A binder for this site has to cover hydrophobic side chains that lie among charged and polar ones, on a surface of helices and loops. Burying the former without stranding the latter away from water or a partner is the chemical problem. The target is an excisionase-family DNA binding domain-containing protein from Acidaminococcus, possibly a single domain of it, and the binder is a nanobody.

Target sequence: MIEQKLFSVQQAAREYFCGKISRAKIYQLVQQNQIESIHVGKRILIPESSLDSFCQLNSTVPNREKEVV

Starting nanobody: QVQLQQSGGGLVQAGGSLRLSCAASGRTPVILMDGWFRQAPGKEREFVGGILYFTGKTTYADSVRGRFTISRDDAKATVYLQMNSLKPEDTAVYYCATLVLDLSSGGLKIYTIWGQGTQVTVSS

The two are predicted to dock like this:
């Protein structure tokens, strides 16, 4: 069994990103499928592993210079 | 404009140690992860290890685990790769890389900034 913290969008902004990325931007990243999330009704819950994965460097994808506009 | 300045490479005997440095200059977007990659002649660039900026969690390729250590000094905007117990198969050009989220101009831009590379040669 793997246990990990689930973050609300507000908790992700405050606690994971230490205020450096706003709630609005995190919502935007979720909407663009850049951060995987669990939707329970109207709530968005973000596993810590999804935030860690969002932050990963990857040598196998050619567009390491990708932009999300 | 952000640039990554690498230093610390060179020639070393097997069993020796080197420390690579990667210093950021200019205004840095939000850092998500710093990492090190390497590319030996005739091979694809491979991930060596990285450090998540916000958690400090480190990840290493199996081939270097236990021998290489990544650290970051935020005051100096510098990431280090400490390489111990070097083997001839560690010979490669090493690149630092920083994954950033750029929030300027009202958009969301996610891209990687790469250093220029430094040669590490481990002689037997």
């Amino acid at each position: 069994m793997i246990e990990q913290k689930l973050f609300s969008v507000q908790q992700a902004a405050r606690e994971y990103f230490c205020g450096k990325i706003s709630r609005a931007k995190i919502y935007q990243l979720v909407q663009q499928n850049q951060i995987e999330s669990i939707h329970v009704g109207k709530r968005i819950l973000i596993p810590e592993s999804s935030l860690d994965s969002f932050c990963q460097l990857n040598s196998t994808v050619p567009n390491r210079e990708k932009e999300v506009v | 404009q952000v640039q990554l300045q690498q230093s610390g490479g060179g020639l070393v005997q097997a069993g020796g140690s080197l420390r690579l440095s990667c210093a950021a200059s200019g205004r840095t977007p939000v850092i998500l992860m710093d990492g090190w990659f390497r590319q030996a002649p005739g091979k694809e660039r491979e991930f060596v290890g990285g450090i998540l900026y916000f958690t400090g969690k480190t990840t290493y390729a199996d081939s270097v685990r236990g021998r290489f250590t990544i650290s970051r000094d935020d005051a100096k905007a510098t990431v280090y790769l400490q390489m111990n117990s070097l083997k001839p198969e560690d010979t490669a050009v090493y690149y630092c890389a920083t994954l950033v989220l750029d929030l300027s101009s009202g958009g969301l831009k996610i891209y990687t900034i790469w250093g220029q590379g430094t040669q590490v040669t481990v002689s037997s």

All structures and outcomes here are in silico predictions, with binding judged by a model and never measured. Residues are numbered sequentially along each chain, without an antibody scheme. Each variant is built on and compared with the template, the best design up to that point.

At the start, the binder's CDR1 lies against target Ile21 and the stretch from Phe54 to Leu57. CDR2 meets target Tyr16, Phe17 and Lys20, and its Lys57 forms salt bridges with target Glu48 and Asp52. CDR3 reaches across target Ile21, Lys25, Leu29, Phe54 and Leu57.

The first variant, L52E, ranks far lower than the starting design. Binder Leu52, in CDR2, rests against target Asp52 and Cys55, whereas the glutamate variant cannot be placed on the target with confidence. A plausible cause is that the mutation removes a nonpolar contact and puts one carboxylate beside another.

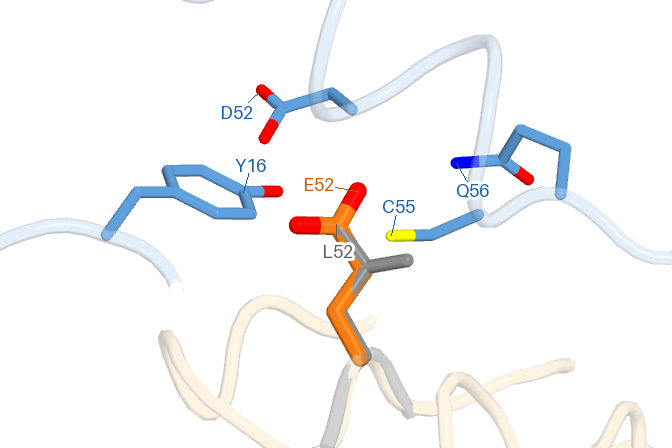
L52E laid onto the template's pose near target Tyr16, Asp52, Cys55 and Gln56, with the old side chain gray, the new one orange and target residues blue. Only one of the repeated predictions is pictured each time, with dashes for its possible hydrogen bonds; the description keeps to bonds found in a majority of the models.

With M33L/T112W, the modelled interaction gets weaker. Met33 in CDR1 spans target Cys55, Gln56 and Leu57, but leucine keeps only Gln56. In CDR3, Thr112 touches target Leu57, while tryptophan merely grazes target Pro62. Binder Phe37 also loses target Leu57, and binder Leu99 loses target Cys55. Thinner packing around these two target residues may explain the drop, though neither mutation can be singled out.

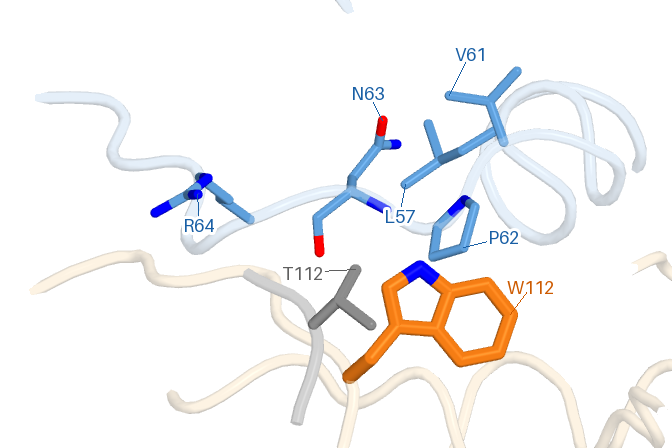
T112W with target Leu57, Val61, Pro62, Asn63 and Arg64.

L101I comes out ahead in the prediction. This CDR3 side chain trades its contact with target Ile21 for one with target Leu29, and binder Leu103 takes over Ile21. Binder Lys109 loses touch with target Glu67. Isoleucine is as hydrophobic as leucine but branches nearer the backbone, a shape that seems to share the loop's nonpolar side chains better across the patch. Ile101 enters the template.

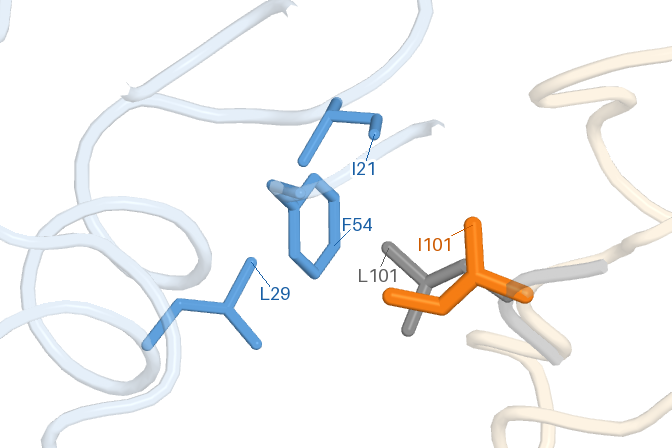
L101I with target Ile21, Leu29 and Phe54.

M33S is predicted to bind more tightly. The methionine's packing against target Cys55, Gln56 and Leu57 gives way to hydrogen bonds from serine to the backbone of Cys55 and Leu57, and binder Leu52 now reaches target Gln56. A short hydroxyl side chain apparently suits this spot because it can pair with exposed main chain while leaving room for its neighbours. Ser33 is carried forward alongside Ile101.

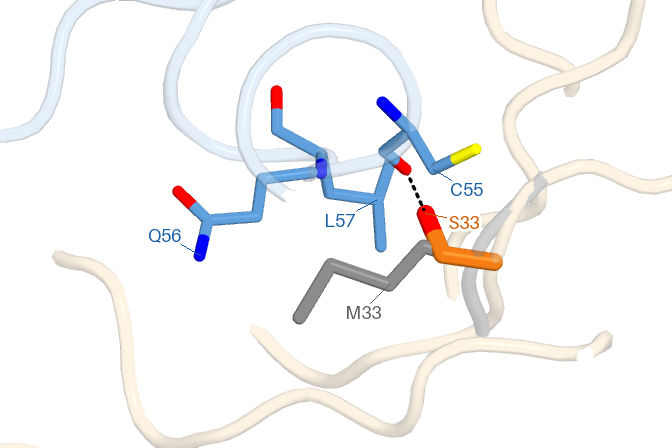
M33S with target Cys55, Gln56 and Leu57.

S33N/I110V is far less likely to bind, by the model. In the template, Ser33 makes those backbone hydrogen bonds and Ile110 in CDR3 lies on target Phe54. The variant has no dependable bound structure. Asparagine may be too long for the serine's geometry, or valine may fit the aromatic ring poorly, but the two effects cannot be separated.

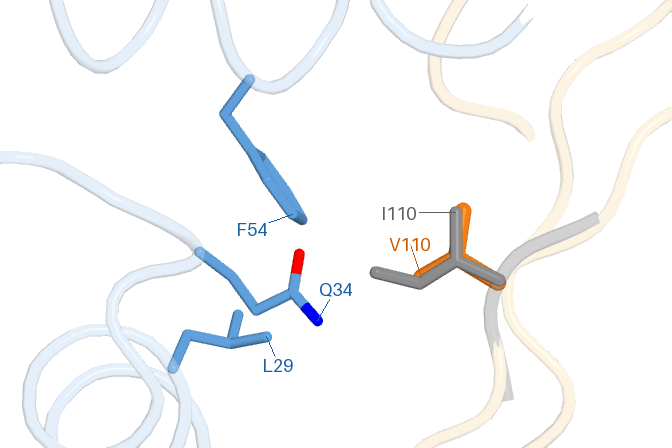
I110V laid onto the template's pose, with target Leu29, Gln34 and Phe54.

S104N leaves the ranking about where it was. Neither serine nor asparagine at this CDR3 position holds a steady contact with the target, so one small polar group presumably serves as well as another. The template keeps Ser104.

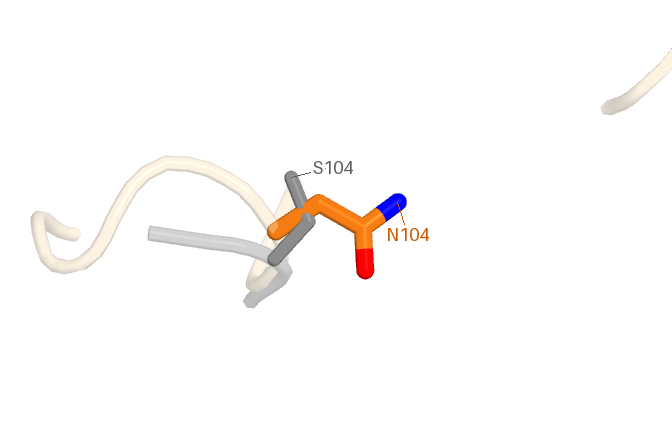
S104N, with no target residue close enough to be drawn.

F54R/L99V falls far behind in the prediction. In the template, the binder's Phe54 in CDR2 sits against target Tyr16, Phe17 and Lys20, and Leu99 in CDR3 covers target Cys55 and Leu57. No reliable arrangement emerges for the variant. Arginine would replace an aromatic ring with a positive charge near a lysine, and valine would shorten a hydrophobic contact. Either could contribute.

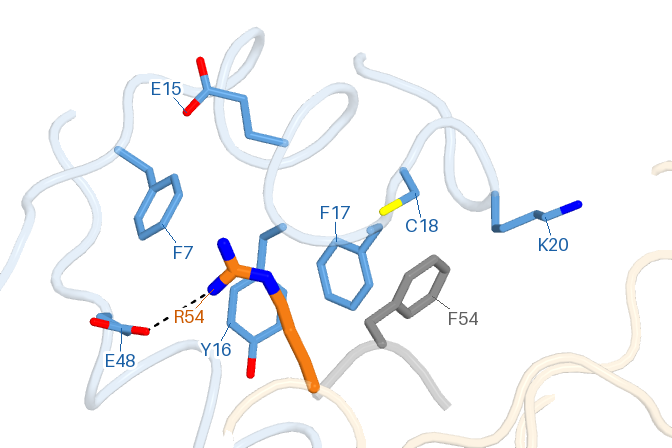
F54R with target Phe7, Glu15, Tyr16, Phe17, Cys18, Lys20 and Glu48.

D34T ranks lower. Asp34 in CDR1 only brushes target Leu57, threonine has no lasting contact, and binder Ala97 loses its packing on Leu57. Such a marginal direct contact explains little, so the aspartate may instead help to position the residues around it. It stays in the template.

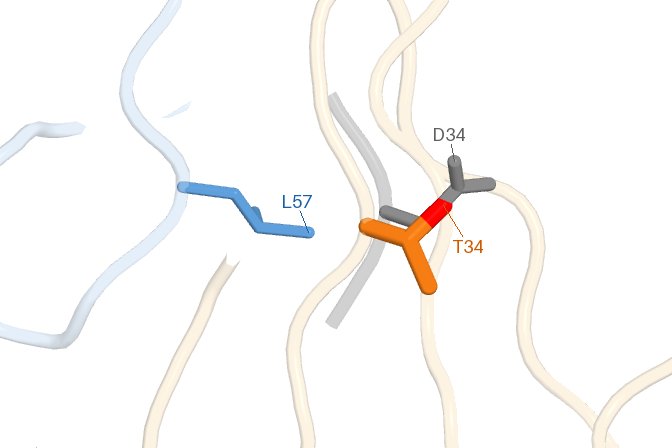
D34T with target Leu57.

For F54D, the modelled interaction gets much weaker. The aspartate forms a salt bridge with target Lys20 and touches target Cys18, but the phenylalanine's contacts with target Tyr16 and Phe17 are gone. The surroundings shift too. Binder Leu32 leaves target Cys55 and picks up Phe17 and Ile21, binder Ser33 packs against Cys55, and binder Leu52 loses target Asp52 and Gln56. The new ion pair evidently does not repay the loss of aromatic packing, perhaps because water competes well for charges at a protein surface.

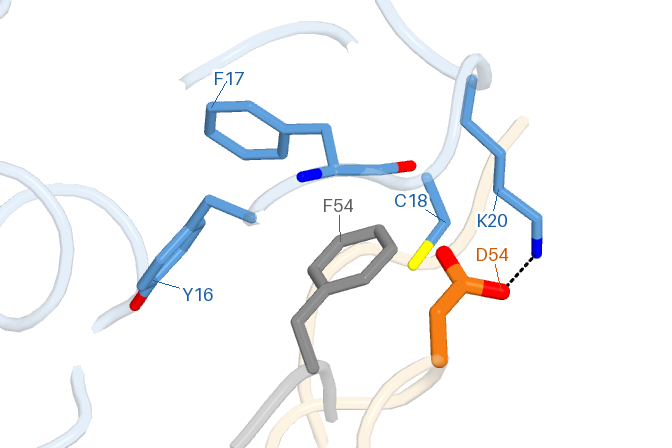
F54D with target Tyr16, Phe17, Cys18 and Lys20.

S105W makes no clear difference to predicted binding. Ser105 in CDR3 has a backbone hydrogen bond to target Lys25, while tryptophan finds no stable partner. Elsewhere, binder Ile101 gains contact with target Ile21. These changes may offset each other, and the large ring adds no packing of its own. The mutation is not kept.

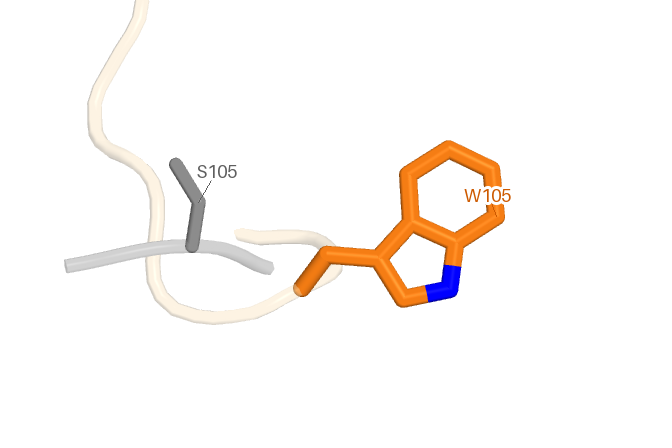
S105W, with no target residue near enough to be shown.

G107S/I110P ranks higher. In CDR3, Gly107 skims target Lys25, whereas serine lightly touches target Gln32 and Gln34. Proline preserves the packing of Ile110 on target Phe54. Binder Leu103 exchanges its packing on target Lys25 for a backbone hydrogen bond to it, and binder Leu108 gains a backbone hydrogen bond to target Gln34. Removing a glycine and adding a proline both restrict the main chain, which may hold the loop in a shape suited to these bonds. The credit belongs to the pair, and both join the template.

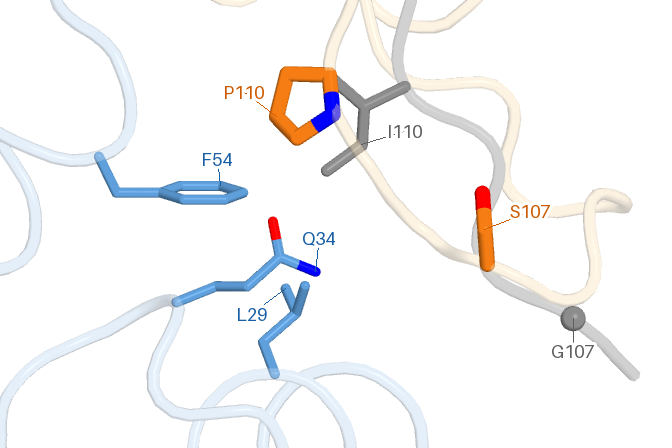
I110P and G107S with target Leu29, Gln34 and Phe54.

L103P comes out roughly level. Leu103 packs against target Ile21 and makes the backbone bond to Lys25, while proline only just reaches target Lys20 and Lys25. Binder Val30 gains a contact with target Lys20, which may compensate in part. The leucine remains in the template, although its contacts look dispensable here.

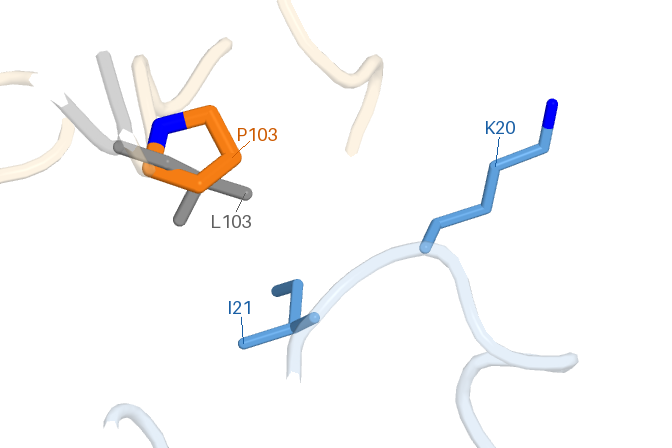
L103P with target Lys20 and Ile21.

With A97V, the model finds binding about as likely as before. Both alanine and valine, at the base of CDR3, pack against target Leu57. There seems to be room for the extra methyl groups but no benefit from them, and Ala97 is retained.

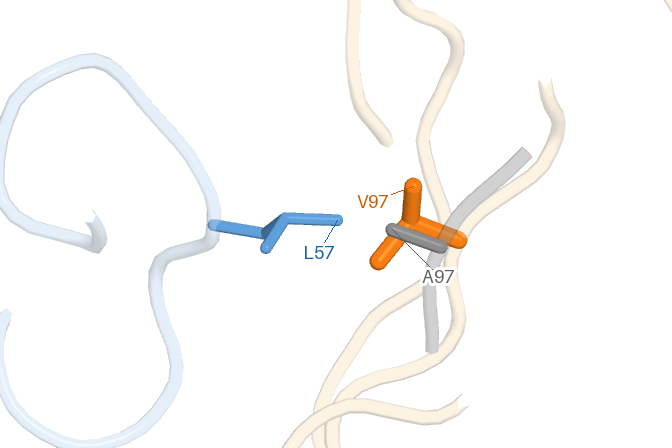
A97V with target Leu57.

L32N/L103V is predicted to bind far more weakly. The template's Leu32 in CDR1 lies on target Phe54 and Cys55, and Leu103 engages target Ile21 and Lys25. The variant's placement is too uncertain to read contacts from. Because position 103 tolerates proline, suspicion falls on the polar amide introduced against a hydrophobic patch at position 32, but that mutation is not tested alone.

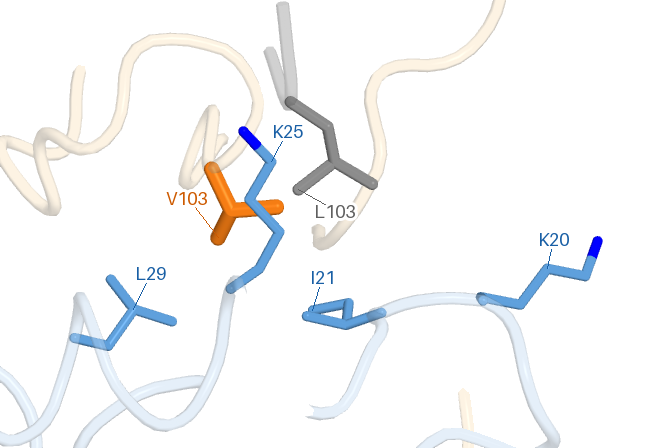
L103V laid onto the template's pose, with target Lys20, Ile21, Lys25 and Leu29.

K109D ranks about the same as the template. Lys109 in CDR3 has only a glancing contact with target Gln34, and aspartate forms a hydrogen bond to it. Neither that bond nor the charge reversal registers clearly, as might be expected if the position is largely solvated. Lys109 stays.

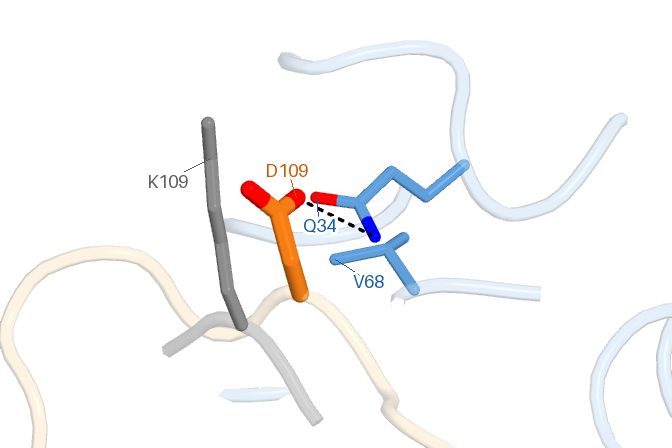
K109D with target Gln34 and Val68.

F54L is much less likely to bind, according to the model. The binder's phenylalanine contacts target Tyr16, Phe17 and Lys20, but with leucine there is no trustworthy bound arrangement. Taken with the aspartate and arginine variants, this suggests that hydrophobicity alone is insufficient and that the site prefers a broad, flat ring.

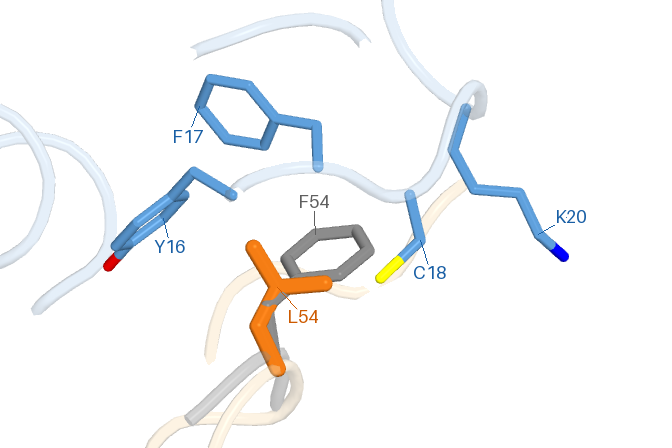
F54L laid onto the template's pose, with target Tyr16, Phe17, Cys18 and Lys20.

The best design overall carries M33S/L101I/G107S/I110P. It ranks far higher than the starting nanobody, and its interface is predicted with confidence.

Final sequence: QVQLQQSGGGLVQAGGSLRLSCAASGRTPVILSDGWFRQAPGKEREFVGGILYFTGKTTYADSVRGRFTISRDDAKATVYLQMNSLKPEDTAVYYCATLVIDLSSGSLKPYTIWGQGTQVTVSS

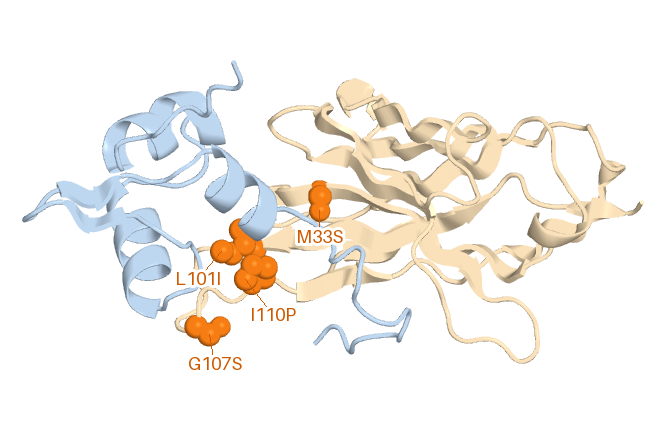
The whole final complex, with the target pale blue, the binder pale orange and side chains that differ from the start as orange spheres.

Against this target, the predictions favor an aromatic ring at binder position 54, facing target Tyr16, Phe17 and Lys20, and a nonpolar leucine at 52, next to target Asp52 and Cys55. They favor serine at 33, which in the final design hydrogen bonds to the backbone of target Cys55, and isoleucine at 101 against target Leu29. In CDR3, Ser107 and Pro110 are preferred as a pair, with the proline on target Phe54 and the loop's backbone bonded to target Lys25 and Gln34.

Binder Leu32 and Leu99 cover the target's Phe54, Cys55 and Leu57 between them and look worth keeping, though each is changed only together with another residue. Binder Lys57 keeps its salt bridges to target Glu48 and Asp52, but their value is untested. The model disfavors glutamate at binder position 52, aspartate or leucine at 54, threonine in place of Asp34, and combinations that thin the packing on target Cys55 and Leu57. Binder positions 97, 103, 104, 105 and 109 each tolerate the single mutation tried, with no clear predicted gain.